# Designing a minibinder against germin-like protein 8-11

A tyrosine on one strand of the target, germin-like protein 8-11 from Salvia hispanica, met aromatic, aliphatic and charged side chains of a 68-residue minibinder. All structures and binding outcomes described here were computed, and none came from an assay.

Target sequence: MAGLNRPGPFNPYGVTFSLASVATTPGFNTQGQTSLYAELAPYGIFPPHIHPRASEIIYVIEGSVEVGFVTTFPDYKYYSKVIKRGDVFLFPVGLVHTVRNVDRGKSVTLSSLNSQNPGIVFLPDSLYAAKPPINSSYLARASKLDENTVKDLQTKMWFA

Starting binder: HLFDRDSKVVAEFETDDRTVRIRAFPARRDGRNLLIIVINIDYDNDGRIDVIIIIIFDDDGDVEIYIR

This is the structural model for those sequences.
């Protein structure tokens, strides 16, 4: 869609965003492009998430954000950086990544993803908002939490 | 201009303060397919482009980024 987009109100995490996608022309591999324009309120966050089918370049239009990603098993190394207006950062395909506003005011970002269908998996939601619910005893053991804590998490309203 | 050939506007985001326009087009280089993304930012909506970002994805997933 090549139209004008304005983001809506901030959600409870203090983020709002708009997406626009286009398919590649014939002859390209399976890739297209998705643009993501986001605003984060002070203390706003994008919860940890994955784009299974794309990498992502994030550019800071206004303010400052802490960005990072976690590498795969077995190292799970976290690379992070505070970036500000004019800076870019790369989130490699399929890795868990994090974005939070560290500015005193609103931060505004623009991302380019190299797929018309990058997908998104918010990690907390995938565990605690799955339907039907993942067995709470299993999640408690996996997360090193007591089961009552897991059951409580499974009642929460999450991002998705 | 070279970056305008065969380009397609794929998104435009406009607020009271700024406009961001994104164009995308295919290209070829040394037998590889490229997807070139050109981002124009007008920070004060005066019609003048203040920042140009060029992102080049190749079909191996490699990325080049140029900002001016």
């Amino acid at each position: 869609m090549a139209g004008l987009n304005r983001p809506g109100p901030f959600n409870p995490y203090g983020v709002t965003f708009s997406l626009a996608s286009v398919a590649t022309t014939p002859g390209f591999n399976t890739q297209g492009q998705t643009s993501l324009y986001a605003e984060l309120a002070p203390y706003g966050i994008f919860p940890p998430h994955i784009h299974p089918r794309a990498s992502e370049i994030i550019y800071v239009i206004e303010g400052s954000v802490e960005v990072g990603f976690v590498t795969t098993f077995p190292d799970y190394k976290y690379y992070s950086k505070v970036i500000k207006r004019g800076d870019v950062f790369l989130f490699p395909v399929g890795l868990v990544h994090t974005v939070r506003n560290v500015d005193r005011g609103k931060s505004v970002t623009l991302s380019s993803l190299n797929s018309q269908n990058p997908g998104i998996v918010f990690l907390p939601d995938s565990l605690y908002a799955a339907k039907p619910p993942i067995n709470s005893s299993y999640l408690a053991r996996a997360s090193k939490l007591d089961e009552n804590t897991v059951k409580d998490l499974q009642t929460k309203m999450w991002f998705a | 201009h070279l970056f305008d050939r065969d380009s397609k506007v794929v998104a435009e985001f406009e607020t009271d303060d700024r406009t961001v326009r994104i164009r995308a087009f295919p290209a070829r280089r040394d037998g590889r397919n490229l997807l070139i993304i050109v981002i124009n930012i007008d920070y004060d909506n005066d019609g003048r482009i203040d920042v140009i970002i060029i992102i080049i994805f190749d079909d191996d997933g490699d990325v080049e980024i140029y900002i001016r």

That tyrosine, target Tyr37, faced the first two of the binder's five strands. Each step made one or more replacements in the incumbent, the best design so far, and was judged against it. Only replacements from a higher-ranking design were carried forward.

Step 1. Phe57Trp was predicted to improve binding and entered the incumbent. On the binder's fourth strand, phenylalanine had rested against target Ile57 and Asn114. Tryptophan kept both, reached target Ser55 and hydrogen-bonded to target Ser112. Its larger ring and NH donor probably suited this partly polar patch.

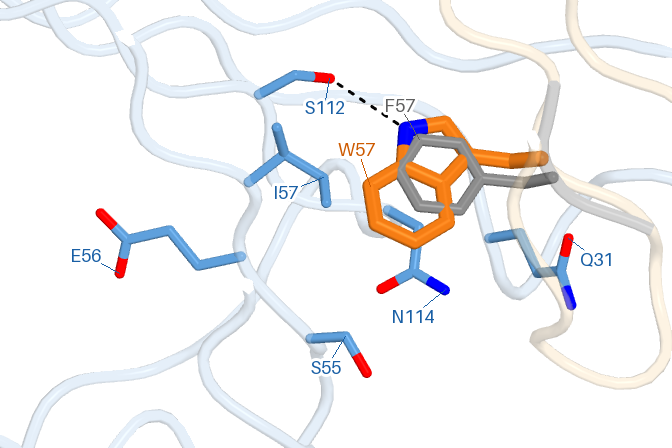
Phe57Trp, with the old side chain gray, the new one orange, and target residues including Ser55, Ile57, Ser112 and Asn114 blue. Throughout, dashed lines are the polar contacts of just the one model drawn; the text follows the consensus of the predictions, so the two can differ.

Step 2. Phe13Asp + Arg18His + Asn33Val ranked far lower. First-strand Phe13 had lain against target Asn5, Ser18, Ser35, Tyr37 and Leu110, whereas aspartate only grazed the target's N-terminal loop. Histidine lost arginine's salt bridge to target Glu62, while valine still met target Phe28. Losing the aromatic packing plausibly hurt, although its effect was not isolated.

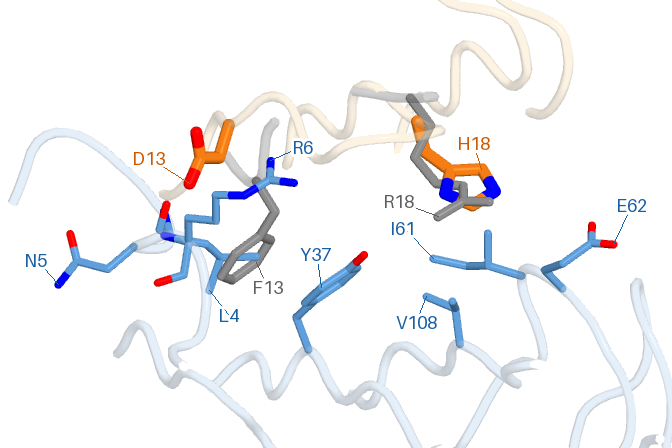
Phe13Asp and Arg18His near target Asn5, Tyr37, Ile61 and Glu62.

Step 3. Glu12Val + Arg18Glu + Asn33Arg was predicted to impair binding. On the second strand, binder Glu18 retained a hydrogen bond to target Tyr37 but set a negative charge beside target Glu62. Repulsion may have outweighed valine's backbone pairing with target Asn5 and the new arginine's contact with target Gln31.

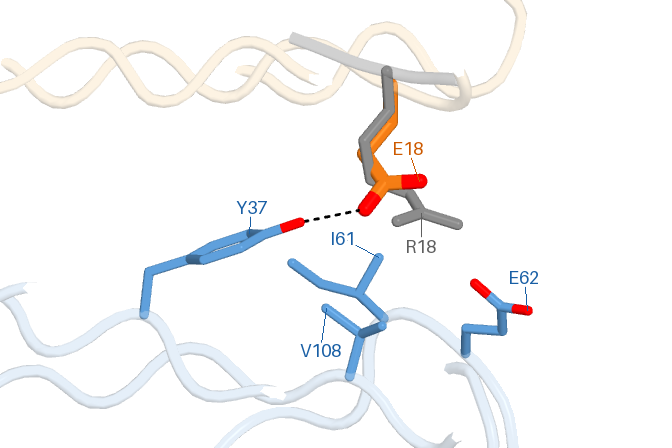
Arg18Glu among target Tyr37, Ile61, Glu62 and Val108.

Step 4. With Phe13Met + Arg18Lys + Leu34Gln, the design ranked lower. Lysine preserved the salt bridge to target Glu62 but not the bond to Tyr37, and glutamine hardly reached the target. Methionine still touched target Tyr37 but left Ser18, Ser35 and Leu110, suggesting that a flexible chain substituted poorly for the ring.

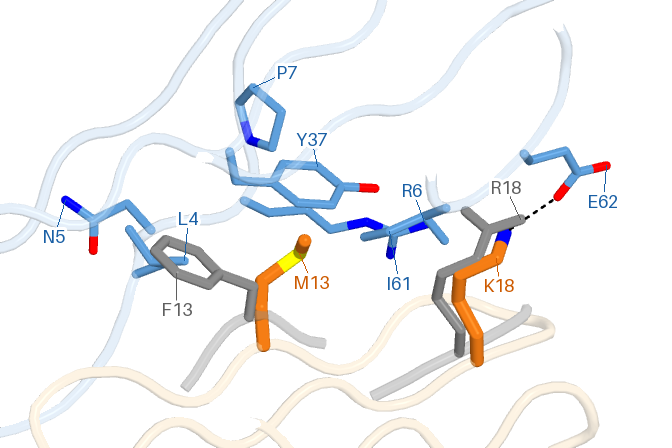
Phe13Met and Arg18Lys with target Leu4, Arg6, Tyr37 and Glu62.

Step 5. Ala11Trp + Ile37Phe + Tyr43His ranked much lower. In a binder loop, histidine exchanged tyrosine's hydrogen bond to the target Ile61 backbone for one to target Arg85. Tryptophan met target Ala20, and phenylalanine stayed on target Gln33. Binder Phe13 and Val20 lost target Leu110, so either added bulk or the altered bond may have shifted the fit.

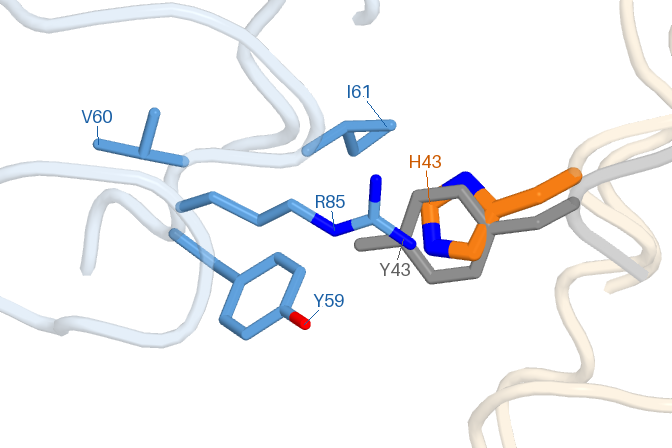
Tyr43His beside target Tyr59, Val60, Ile61 and Arg85.

Step 6. Phe13Val + Trp57Met + Ile65Phe was predicted to impair binding severely. Valine reached only target Leu4 and Tyr37, and methionine gave up target Ser55, Ile57 and the bond to Ser112. Fifth-strand Phe65 added target Val88, apparently too little to offset the removal of aromatic rings elsewhere.

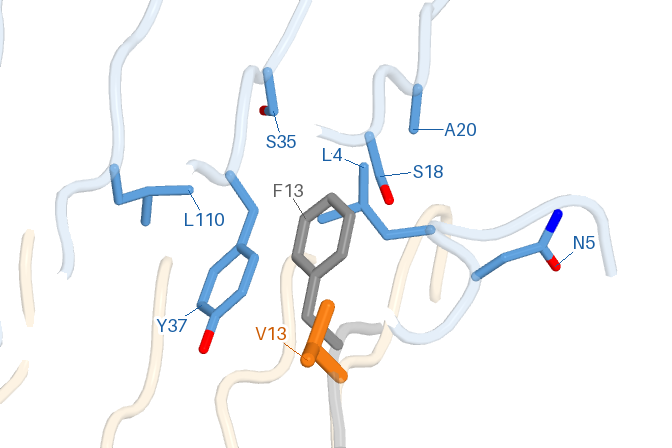
Phe13Val facing target Leu4, Ser18, Tyr37 and Leu110.

Step 7. Arg18Phe left the ranking about the same. The salt bridge to target Glu62 and hydrogen bond to Tyr37 disappeared, but the ring covered target Tyr37, Ile61 and Val108. That packing, with relief from the like charge of target Lys106, may have compensated.

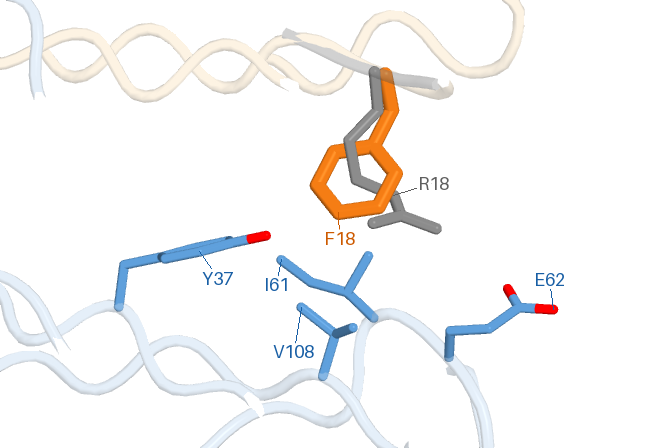
Arg18Phe amid target Tyr37, Ile61, Glu62 and Val108.

Step 8. Pro26Glu made little difference to predicted binding. On the second strand, glutamate kept proline's contact with target Phe28, added Thr24 and hydrogen-bonded to Thr25. The cost of stripping water from a charged group may have cancelled these gains.

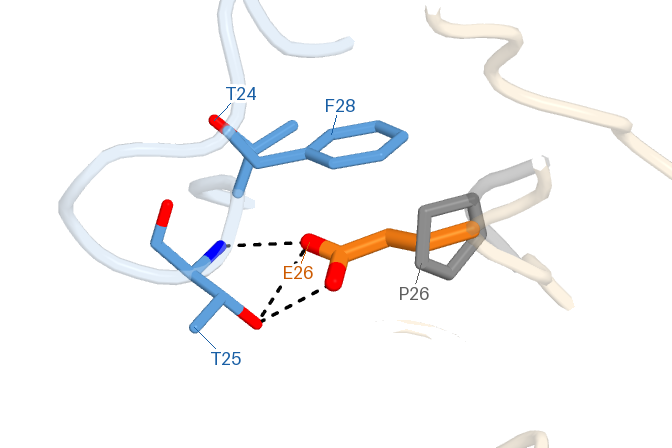
Pro26Glu next to target Thr24, Thr25 and Phe28.

Step 9. Ile41Lys ranked far lower. This third-strand isoleucine had sat against target Tyr59 and Ile61. The variant could not be placed reliably, leaving its contacts unknown, but a charge probably suited that nonpolar surface poorly.

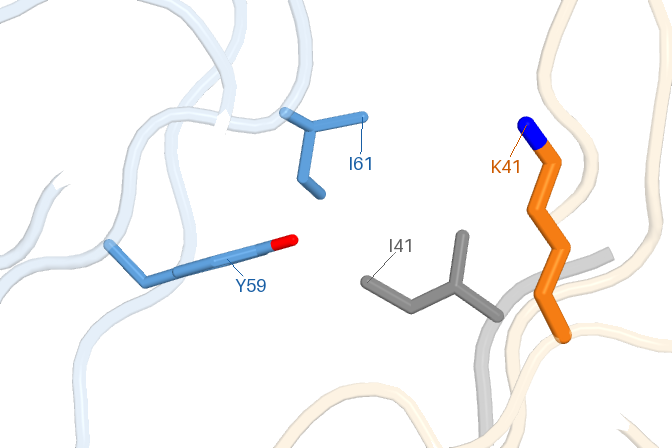
Ile41Lys with target Tyr59 and Ile61.

Step 10. Glu12Lys + Leu34Thr + Ile53Leu ranked roughly level with the incumbent. Lysine paired with target Gly3 and Asn5 through backbone hydrogen bonds, which need no particular side chain. Threonine made no lasting contact, and leucine met target Tyr59 as isoleucine had.

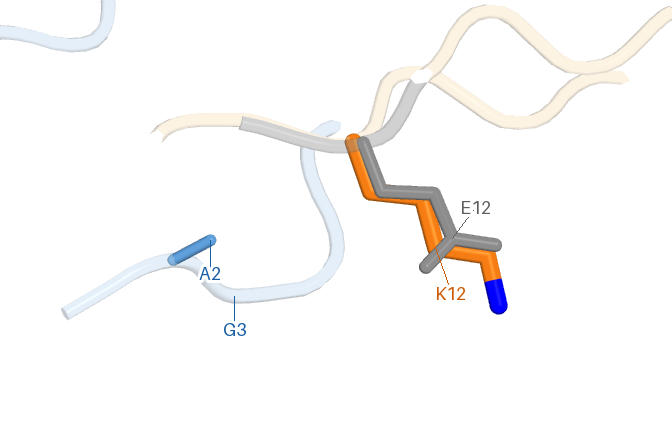
Glu12Lys near target Ala2 and Gly3.

Step 11. Ile41Thr was predicted to impair binding greatly. Where isoleucine had covered target Tyr59 and Ile61, threonine yielded no dependable model. Since a small neutral polar residue fared like lysine, the position appeared to need hydrophobic bulk.

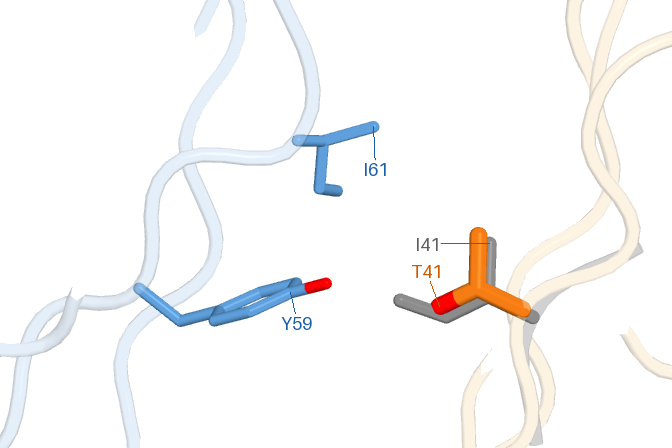
Ile41Thr with target Tyr59 and Ile61.

Step 12. After Asp59Ser, the ranking was essentially unchanged. Both side chains, in a binder loop, merely brushed target Gln31, which suggested a peripheral position. Binder Trp57 picked up target Leu113 without evident benefit.

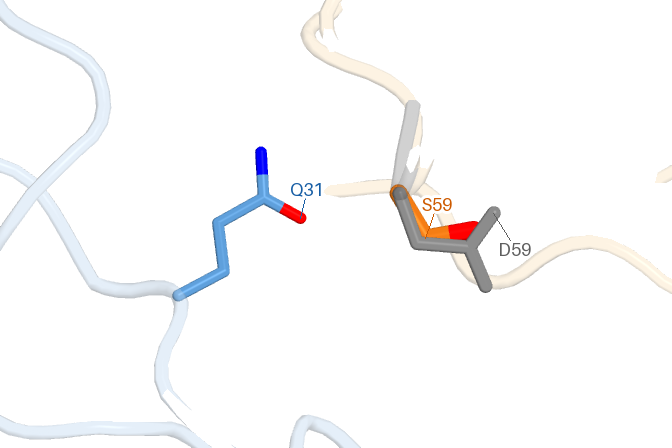
Asp59Ser beside target Gln31.

Step 13. Ala27Arg left predicted binding much as it was. The second-strand alanine had only skimmed target Phe28, and arginine found no stable partner, probably remaining in solvent.

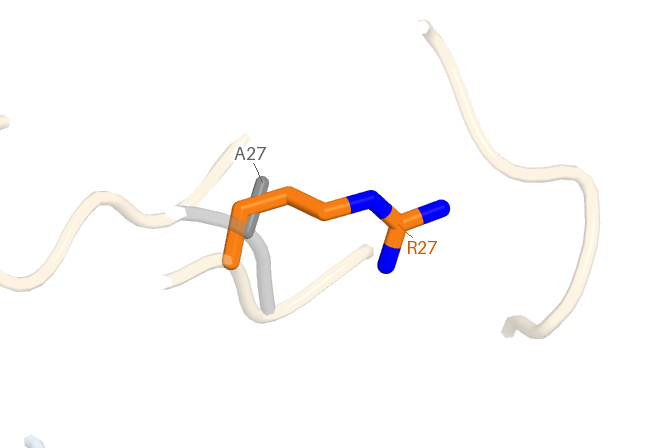
Ala27Arg, with no target residue near enough to draw.

Step 14. Val10Asp ranked about even with the incumbent. Valine, on the first strand, had leaned on target Val22, while aspartate held no persistent contact. That hydrophobic contact therefore seemed dispensable.

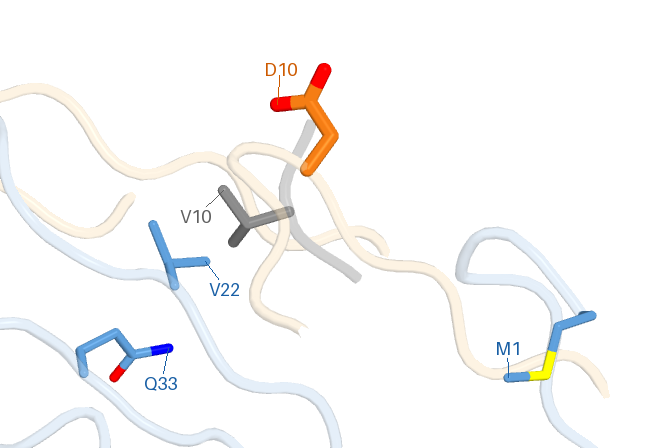
Val10Asp with target Met1, Val22 and Gln33.

Step 15. Glu14Lys + Pro26Gln + Ile53Val ranked higher and became the incumbent. Glutamine kept target Phe28, added Thr24 and hydrogen-bonded to Thr25. Lysine, like glutamate before it, grazed the target's N-terminal loop, and valine remained on target Tyr59. Glutamate had made the same contacts as glutamine in step 8 without benefit, so either the neutral amide was cheaper to bury or the accompanying replacements contributed.

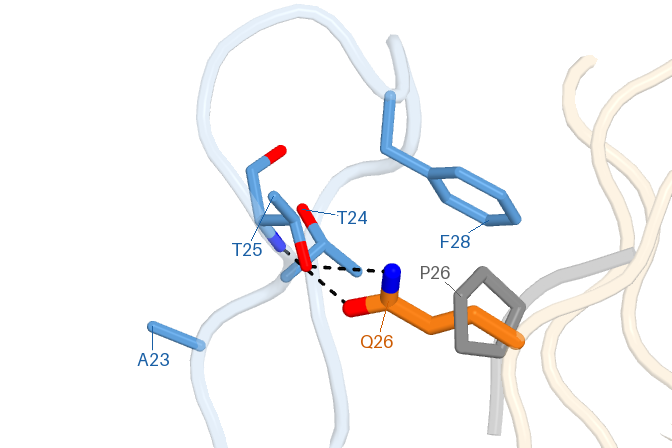
Pro26Gln alongside target Ala23, Thr24, Thr25 and Phe28.

Step 16. Val10Ser + Phe13His + Ile37Ala was predicted to impair binding. Serine gained a hydrogen bond to target Gln33, and histidine one to target Tyr37. However, histidine lost target Asn5 and Ser18, alanine scarcely reached target Gln33, and binder Trp57 lost its bond to target Ser112. The new bonds apparently did not repay these losses.

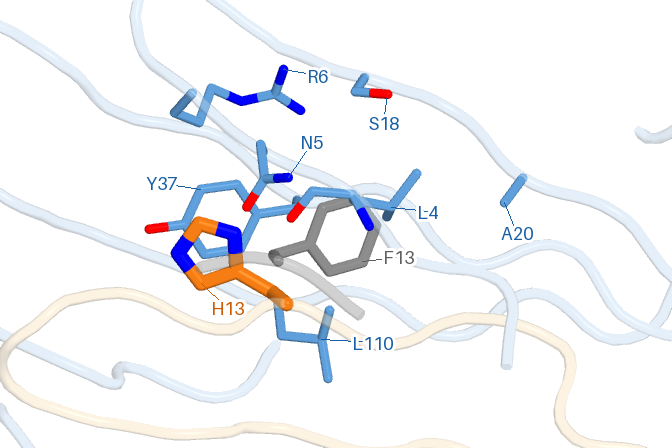
Phe13His among target Asn5, Ser18, Tyr37 and Leu110.

Step 17. Ile37Thr + Ile39Phe + Asp59Glu was predicted to improve binding, and all were kept. On the third strand, threonine replaced simple packing against target Gln33 with hydrogen bonds to Gln33 and Ser112. Phenylalanine retained target Leu110 and added Ser111, while glutamate stayed peripheral. Better polar matching and broader packing were both plausible causes, but could not be separated.

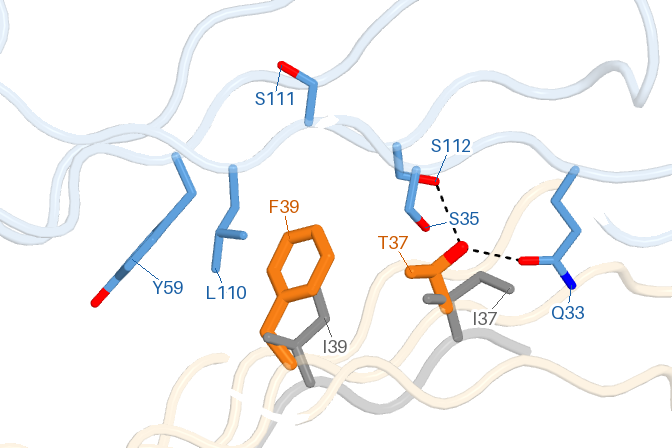
Ile37Thr and Ile39Phe facing target Gln33, Leu110, Ser111 and Ser112.

Step 18. Ile36Val scarcely moved the ranking and was not kept. The third-strand isoleucine had hydrogen-bonded through its backbone to target Gln33, whereas valine had no consistent contact. The contacts did not explain why this loss was tolerated.

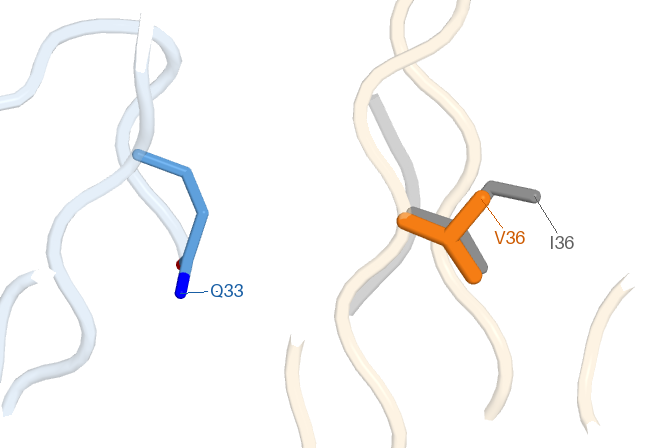
Ile36Val near target Gln33.

The best design came from step 17 and ranked far higher than the start, with a confidently predicted interface. It carried Glu14Lys + Pro26Gln + Ile37Thr + Ile39Phe + Ile53Val + Phe57Trp + Asp59Glu.

Final binder: HLFDRDSKVVAEFKTDDRTVRIRAFQARRDGRNLLITVFNIDYDNDGRIDVIVIIIWDEDGDVEIYIR

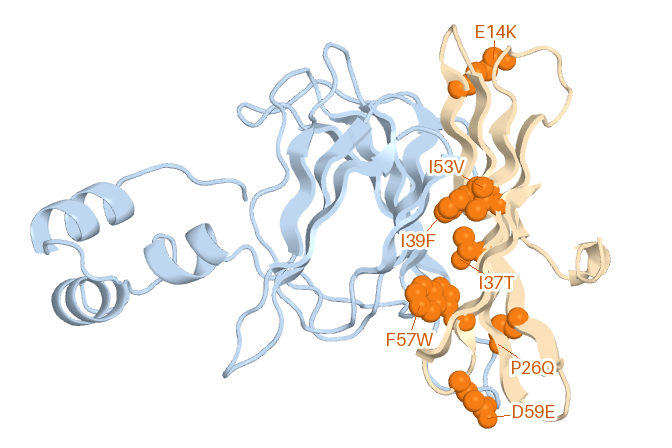
The final complex, with the target pale blue, the binder pale orange, and side chains that differ from the start as orange spheres.

The predictions most directly favored hydrophobic binder Ile41 against target Tyr59, and binder Trp57 against target Ile57 and Ser112. Combined replacements also pointed to keeping binder Phe13 on target Tyr37 and, more tentatively, binder Tyr43 bonded to the target Ile61 backbone. Binder Gln26 and Thr37 offered neutral hydrogen-bonding groups to target Thr25, Gln33 and Ser112, and binder Phe39 covered target Leu110, though none was tested alone. Binder position 18 accepted arginine or phenylalanine, while 10, 27 and 59 tolerated change. The predictions argued against polar residues at binder position 41 and, less directly, against giving up the rings of Phe13 or Trp57 or placing an acid beside target Glu62.